# Designing a minibinder against chalcone synthase

The target, chalcone synthase from Euphyllophyta: MVSMEEIRKAQRAQGPATIMAIGTATPPTCVLQSTYPDFYFRVTKSEHMKELKEKFRRMCDKSTIKTRYMYLTEEILKDKPNLCAHMAPSLDERQDIAIVEVPKLGAEAATHAIKEWGQPKSKITHLVVSSINGVDMPGADYHITKLLGLSPSVKRVMMYLQEAGGTALRLAKDLAENNKGARVLVVCSEIATGTFRGPGEMHPDSLIAQALFGDGAAAVIVGSDPLFDVEKPLFEIISSSQTILPNSEGAIEAHLREAGLIVRLRKDVPELIAKHIEESLVEAFKPLGIVDWNSLFWIAHPGGPAFLDQIEEKLSLTPDKLRATRHVLSKYGNLSSACVLFILNEMRHASANITGDDLEWGVLFGFGPGLTIDTVVLHNVSN

The starting binder, 64 residues long: SRREMLLDVLREGLQTFKQVAEVRPKLKDWAEREAKRVEKRLREDDLDPKVINEIENILLDFYL

Co-folded model of the target and the binder:
Amino acid sequence: MVSMEEIRKAQRAQGPATIMAIGTATPPTCVLQSTYPDFYFRVTKSEHMKELKEKFRRMCDKSTIKTRYMYLTEEILKDKPNLCAHMAPSLDERQDIAIVEVPKLGAEAATHAIKEWGQPKSKITHLVVSSINGVDMPGADYHITKLLGLSPSVKRVMMYLQEAGGTALRLAKDLAENNKGARVLVVCSEIATGTFRGPGEMHPDSLIAQALFGDGAAAVIVGSDPLFDVEKPLFEIISSSQTILPNSEGAIEAHLREAGLIVRLRKDVPELIAKHIEESLVEAFKPLGIVDWNSLFWIAHPGGPAFLDQIEEKLSLTPDKLRATRHVLSKYGNLSSACVLFILNEMRHASANITGDDLEWGVLFGFGPGLTIDTVVLHNVSN
Amino acid sequence: SRREMLLDVLREGLQTFKQVAEVRPKLKDWAEREAKRVEKRLREDDLDPKVINEIENILLDFYL
């Protein structure tokens, strides 16, 4: 006779959710940040705005970005004048691109993650997809299922959140731990077709997004109780928290309108986050007794370089702690929800090059609209 | 309007300089002085575009 406790125990996993594979993808076109102001003002027919162009060049120089990858090339933009205007009606055009290209890029990243994982894709039980644009029903989660040939019974969640890299890992942790044998494919796929727009003479602040956003997708495989003979555990997901910061209404917003996804950024966001980050770390690491933030490996969403500079200063981090984070910002720009997963991938490669310095514990820190912060505690279990 | 854009820069400047003064001790005295300068401009309706452009560049630097 089976008890309810025996049934519930049989349904749950034994161990913590574990990241076992990481894959990434970008569009093929690599753009140099140093020449992007010339390209951007030319393709948007805005070269007459000389003062604004020099302001944008300054933003690009201060961004610390060297390269970005972009789907929107000059050839694509030439016959899309409403994308190149500051606030022209363009939602349909942006959606037509996003609903096709977001799932395609996501499926590429997922293909790389599945190949590294080395198990049959039929063992994937759950799919979690995140993107900041391309709202559609059925959405990118459905299309990635079809593109990859996943089981039609795969359980799907579609999220449209900017801080969703950390949120996606929290959801994957809960799914993996509460469903014995679950293997969760997480896909964060970001193509900035929703936010690309030409400059506005009276809106120089709108250029921040144009200086920072790049395109990319990342995917991870998450499951509990790895099969050590065929699966390679990388990072255990130990805890996750999410908090709305006090007095932060309007600090980061994105509104879907006829002119696309309109992003608004308060300039004090780095200071707001710096004010609250240590409290979040103290709470997250109290069960482990960790108080030295330099004893951790670090993944921090690089919304821009000022946030990274502020947390370094606030927490007295040594420069090496944010090396992988800054490298991803330098090479790819701000990849929205995909960014923290690109950094996780970068860090495992950097760790292979660091002898005797494999840190056991780390933090993945994200932020986005709300203002919302995510703090994820990771346990490094990769050799 | 152009007037409203200049006022928005000053208002965000005031908010940002106050936050910087609270959070960054090394910049506290400077940020308090800048906040007072912006308050005076708002009170006196002093919308010199060259000065406000310089403030806007400072604000963009704080984000970047």

The site on the target includes a basic helix (Lys55, Arg58, Lys62), a nonpolar patch (Met59, Pro204, Ile208, Leu212) and a charged loop (Arg266, Lys267, Asp268) leading into a helix that bears Glu271 and Lys275. The binder faces it with helices 1 and 3. All structures and effects described here come from computation, not from experiment.

## L59D+D61Y

Problem: What happens when binder helix 3 takes L59D+D61Y?

Solution: The mutant is computed to be strongly unfavorable. In the starting binder, Leu59 rests against target Lys267, while Asp61 forms a salt bridge with target Arg58. The mutant cannot be placed reliably on the target, so blaming the loss of these contacts is only an inference. The start remains the running best.

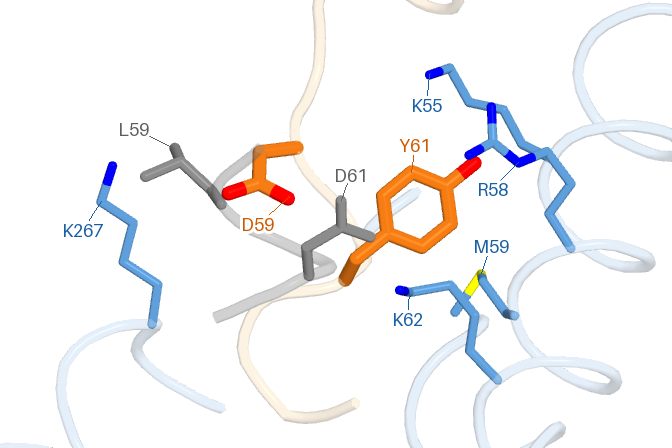
L59D+D61Y, with old side chains gray, new ones orange, and target residues including Arg58, Lys62 and Lys267 blue. The close-ups each come from a single predicted structure, whose polar contacts are dashed; the description keeps to bonds found in a majority of the models.

## Q19M+R24K

Problem: How does Q19M+R24K, in helix 1 and the following loop, compare?

Solution: It is computed to be about neutral and is not kept. Met19 retains Gln19's contact with target Asp268 and adds Glu271 and Leu272. Binder Lys24 preserves the salt bridge to target Glu313 but leaves Gln310. Gains and losses may cancel.

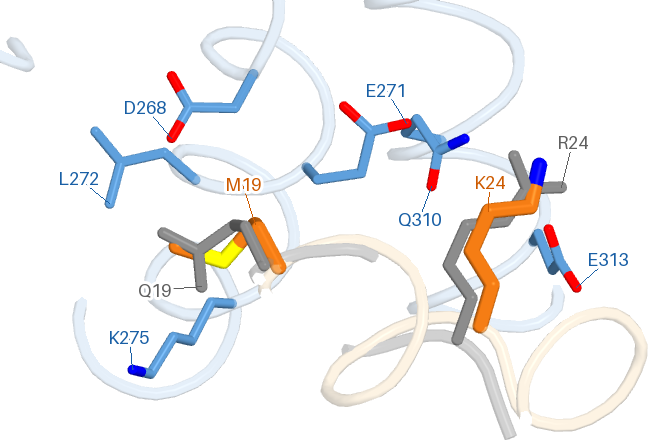
Q19M+R24K beside target Asp268, Glu271, Leu272, Gln310 and Glu313.

## E22Y+K26S

Problem: E22Y+K26S removes charges from helices 1 and 2. What follows?

Solution: The computed effect is unfavorable. Tyr22 still meets target Lys275 but cannot replace Glu22's salt bridge, a plausible cost. Binder Ser26 only grazes target Glu313, whereas Lys26 had no steady partner. Binder Gln15 also loses target Arg266.

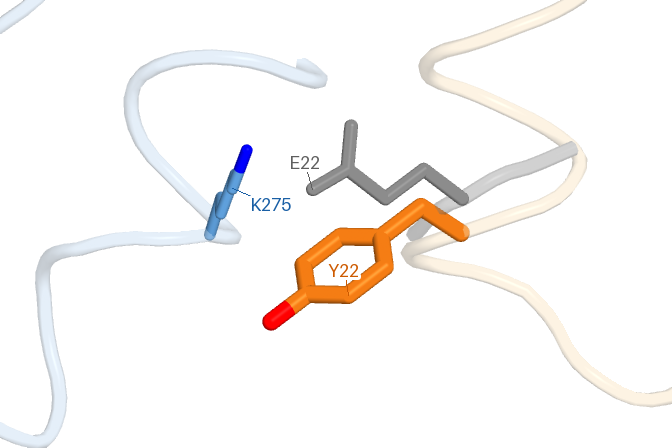
E22Y beside target Lys275.

## M5Y+Q19S

Problem: What do you expect from M5Y+Q19S, both in helix 1?

Solution: This pair is computed to be favorable and becomes the running best. Tyr5 stays against target Met202 and trades His203 for Pro204. Binder Ser19 adds a hydrogen bond to target Asp268, a natural partner for a hydroxyl, and binder Gln15 gains one to target Arg266. These bonds may seat the helix better, though neither substitution is tested alone.

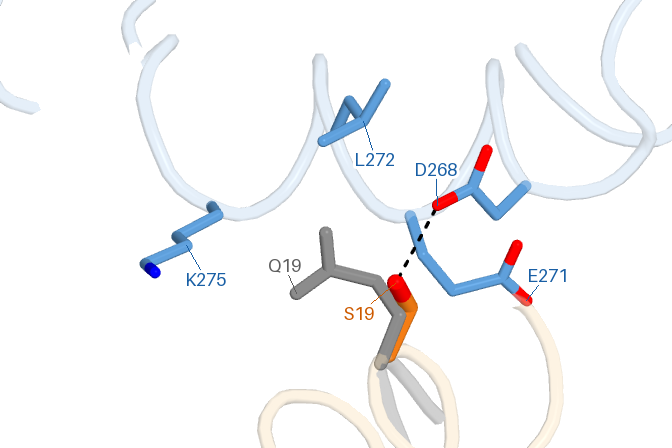
Q19S with target Asp268, Glu271, Leu272 and Lys275.

## Q15E+T16N

Problem: How does the middle of helix 1 respond to Q15E+T16N?

Solution: The change is computed to be unfavorable. Glu15 might be expected to pair with target Arg266, yet it loses Gln15's hydrogen bond and finds no lasting contact. Binder Asn16 bonds to the backbone of target Asp268 but leaves Lys267. Binder Glu12 and Ser19 lose hydrogen bonds too, suggesting an interdependent polar network.

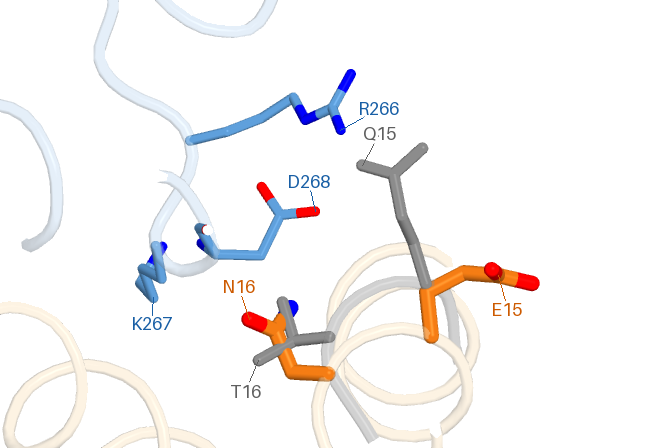
Q15E+T16N alongside target Arg266, Lys267 and Asp268.

## L60F+Y63I

Problem: L60F+Y63I adds one aromatic ring to helix 3 and removes another. Where does the balance fall?

Solution: The exchange is computed to be favorable, and both substitutions join the running best. Phe60 keeps Leu60's contacts with target Met59, Asp205 and Ile208 while reaching Pro204 and Lys267, so its ring may cover the patch more fully. At binder position 63, isoleucine gives up target Leu265 and Val269 for Pro270. Binder Asp61 gains a salt bridge to target Lys62, which may also contribute.

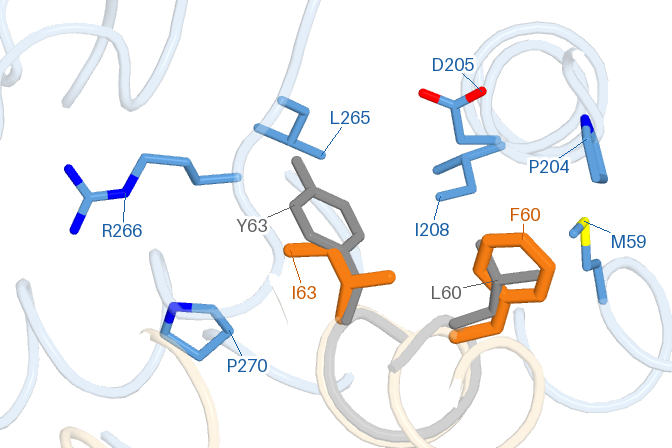
L60F+Y63I among target Met59, Pro204, Ile208, Leu265 and Pro270.

## R24E+F60D

Problem: What if R24E+F60D puts acids in the loop and helix 3?

Solution: Together they are computed to be unfavorable. Asp60 forms a salt bridge with target Lys267 but abandons the ring's nonpolar contacts. Binder Glu24 loses arginine's salt bridge to target Glu271 and its contact with Gln310, perhaps repelled by nearby acids. The new charge pairing apparently cannot repay these losses.

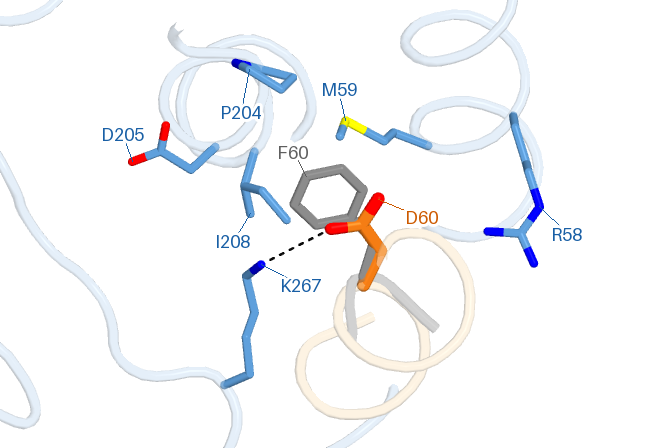
F60D with target Met59, Pro204, Ile208 and Lys267.

## F62L+I63Y

Problem: Near the end of helix 3, what does F62L+I63Y do?

Solution: Computed to be favorable, this mutant becomes the running best. The restored Tyr63 regains target Leu265 while holding Ile208, Lys267 and Pro270. Binder Phe62 only skimmed the target, and Leu62 merely brushes target Ala306. A ring may be more useful at 63 than at 62, but the credit belongs to the pair.

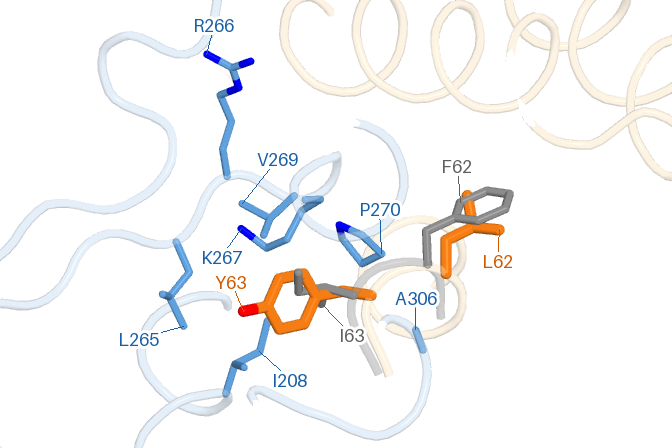
F62L+I63Y near target Ile208, Leu265, Lys267, Pro270 and Ala306.

## E12W+Y63W

Problem: How do tryptophans in helices 1 and 3, E12W+Y63W, fare?

Solution: They are computed to be unfavorable. Trp63 adds contact with target Val269 and a hydrogen bond to the Arg266 backbone. However, binder Trp12 forfeits Glu12's salt bridge to target Lys267 and its bond to that residue's backbone, while binder Gln15 disengages. The losses along helix 1 may outweigh any gain at 63.

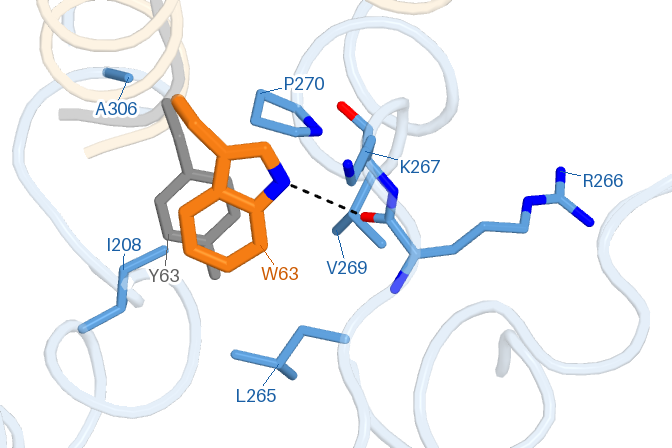
Y63W among target Ile208, Leu265, Arg266, Val269 and Pro270.

## Q15W+V23N

Problem: What is the effect of Q15W+V23N in helix 1?

Solution: The computed result is unfavorable. Trp15 hydrogen-bonds to target Asp268 instead of Arg266. Binder Asn23 stays against target Lys275 but replaces valine's packing against Glu271 with a bond to its backbone. The contacts alone do not clearly explain the decline.

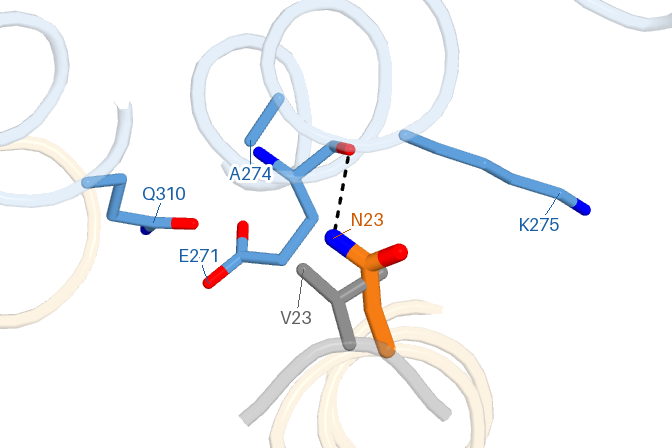
V23N beside target Glu271, Ala274 and Lys275.

## E12Q+N53D

Problem: E12Q+N53D moves a negative charge from helix 1 to helix 3. Does it matter?

Solution: The move is computed to be roughly neutral, and the running best stands. Gln12 loses the salt bridge to target Lys267 but keeps the bond to its backbone. Binder Asp53 swaps hydrogen bonds with target Glu51 and Lys55 for a salt bridge to Lys55. The charge at 12 may be dispensable, or the new pairing may compensate.

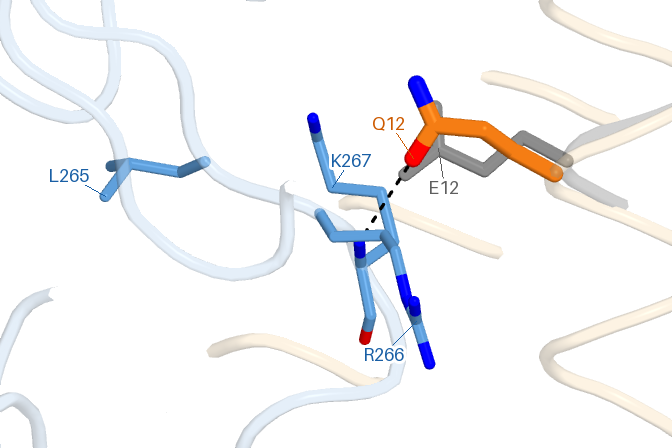
E12Q with target Leu265, Arg266 and Lys267.

## V20H+D61Y

Problem: Suppose V20H+D61Y enlarges side chains in helices 1 and 3. What then?

Solution: This combination is computed to be strongly unfavorable. His20 keeps valine's contact with target Glu271 and adds a hydrogen bond. Binder Tyr61 still touches target Lys62, but the salt bridge to Arg58 disappears. That loss is a likely cause, though histidine's bulk may share the blame.

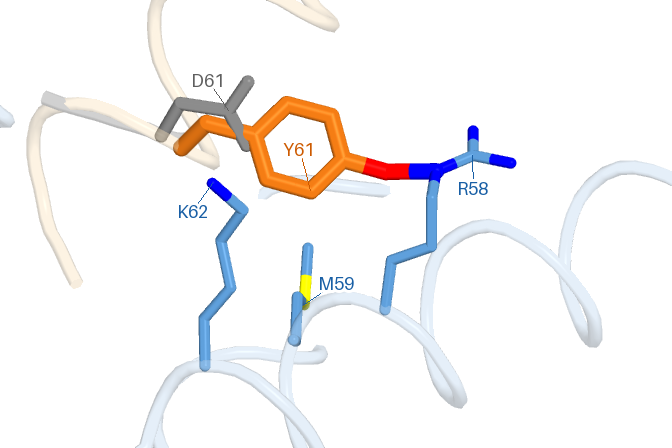
D61Y near target Arg58, Met59 and Lys62.

## S1T+D61A

Problem: What about S1T+D61A, with small side chains at the N-terminus and in helix 3?

Solution: These substitutions are computed to be unfavorable. Thr1 loses serine's faint contact with target Met202. Binder Ala61 hydrogen-bonds through its backbone to target Lys62 but cannot pair with Arg58. Mutants with either a large or a small replacement at 61 suffer, which points to the missing carboxylate.

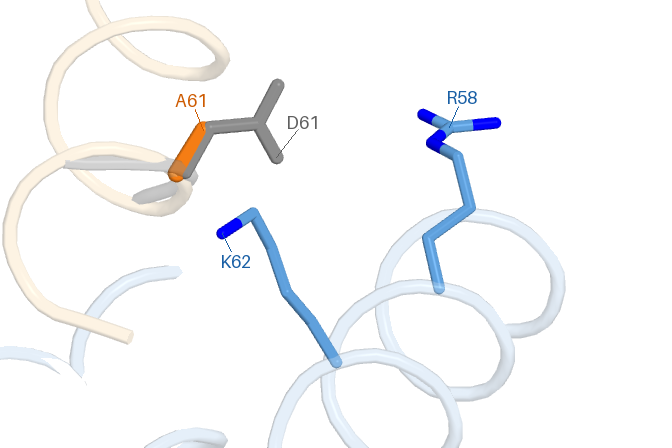
D61A beside target Arg58 and Lys62.

## What the target wants from a binder

The best design overall carries M5Y+Q19S+L60F+F62L. It is computed to be far more favorable than the start, with a confidently predicted interface.

Its sequence: SRREYLLDVLREGLQTFKSVAEVRPKLKDWAEREAKRVEKRLREDDLDPKVINEIENILFDLYL

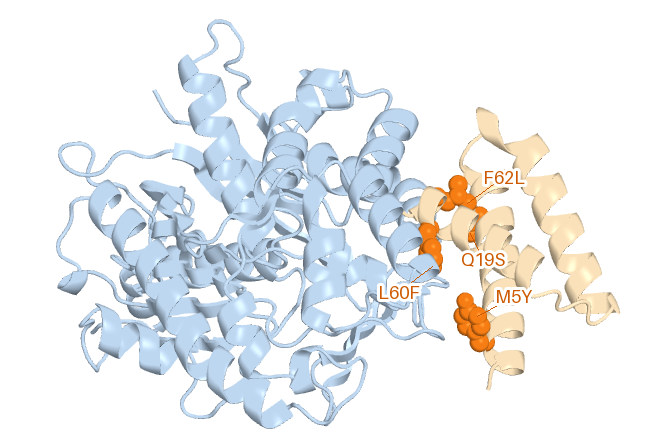
The final complex, with the target pale blue, the binder pale orange, and side chains that differ from the start as orange spheres.

On binder helix 3, the predictions favor aromatic Phe60 and Tyr63 over the target's nonpolar surface around Ile208, leucine at 62, and an acid at 61 facing target Arg58. Binder Leu59 and Leu64 supply further packing.

On helix 1, they favor Tyr5 against target Met202 and Pro204, followed by well-matched polar groups: binder Glu12, Gln15 and Ser19 hydrogen-bond to target Lys267, Arg266 and Asp268, respectively. Farther along, an acid at binder position 22 complements target Lys275, and a base at 24 complements target Glu313.

The predictions argue against removing the acid at binder position 61, introducing acids at 15, 24, 59 or 60, and replacing the polar residues at 12, 15 or 22 with bulky aromatics. Because every mutant carries paired substitutions, these preferences for single positions remain inferences.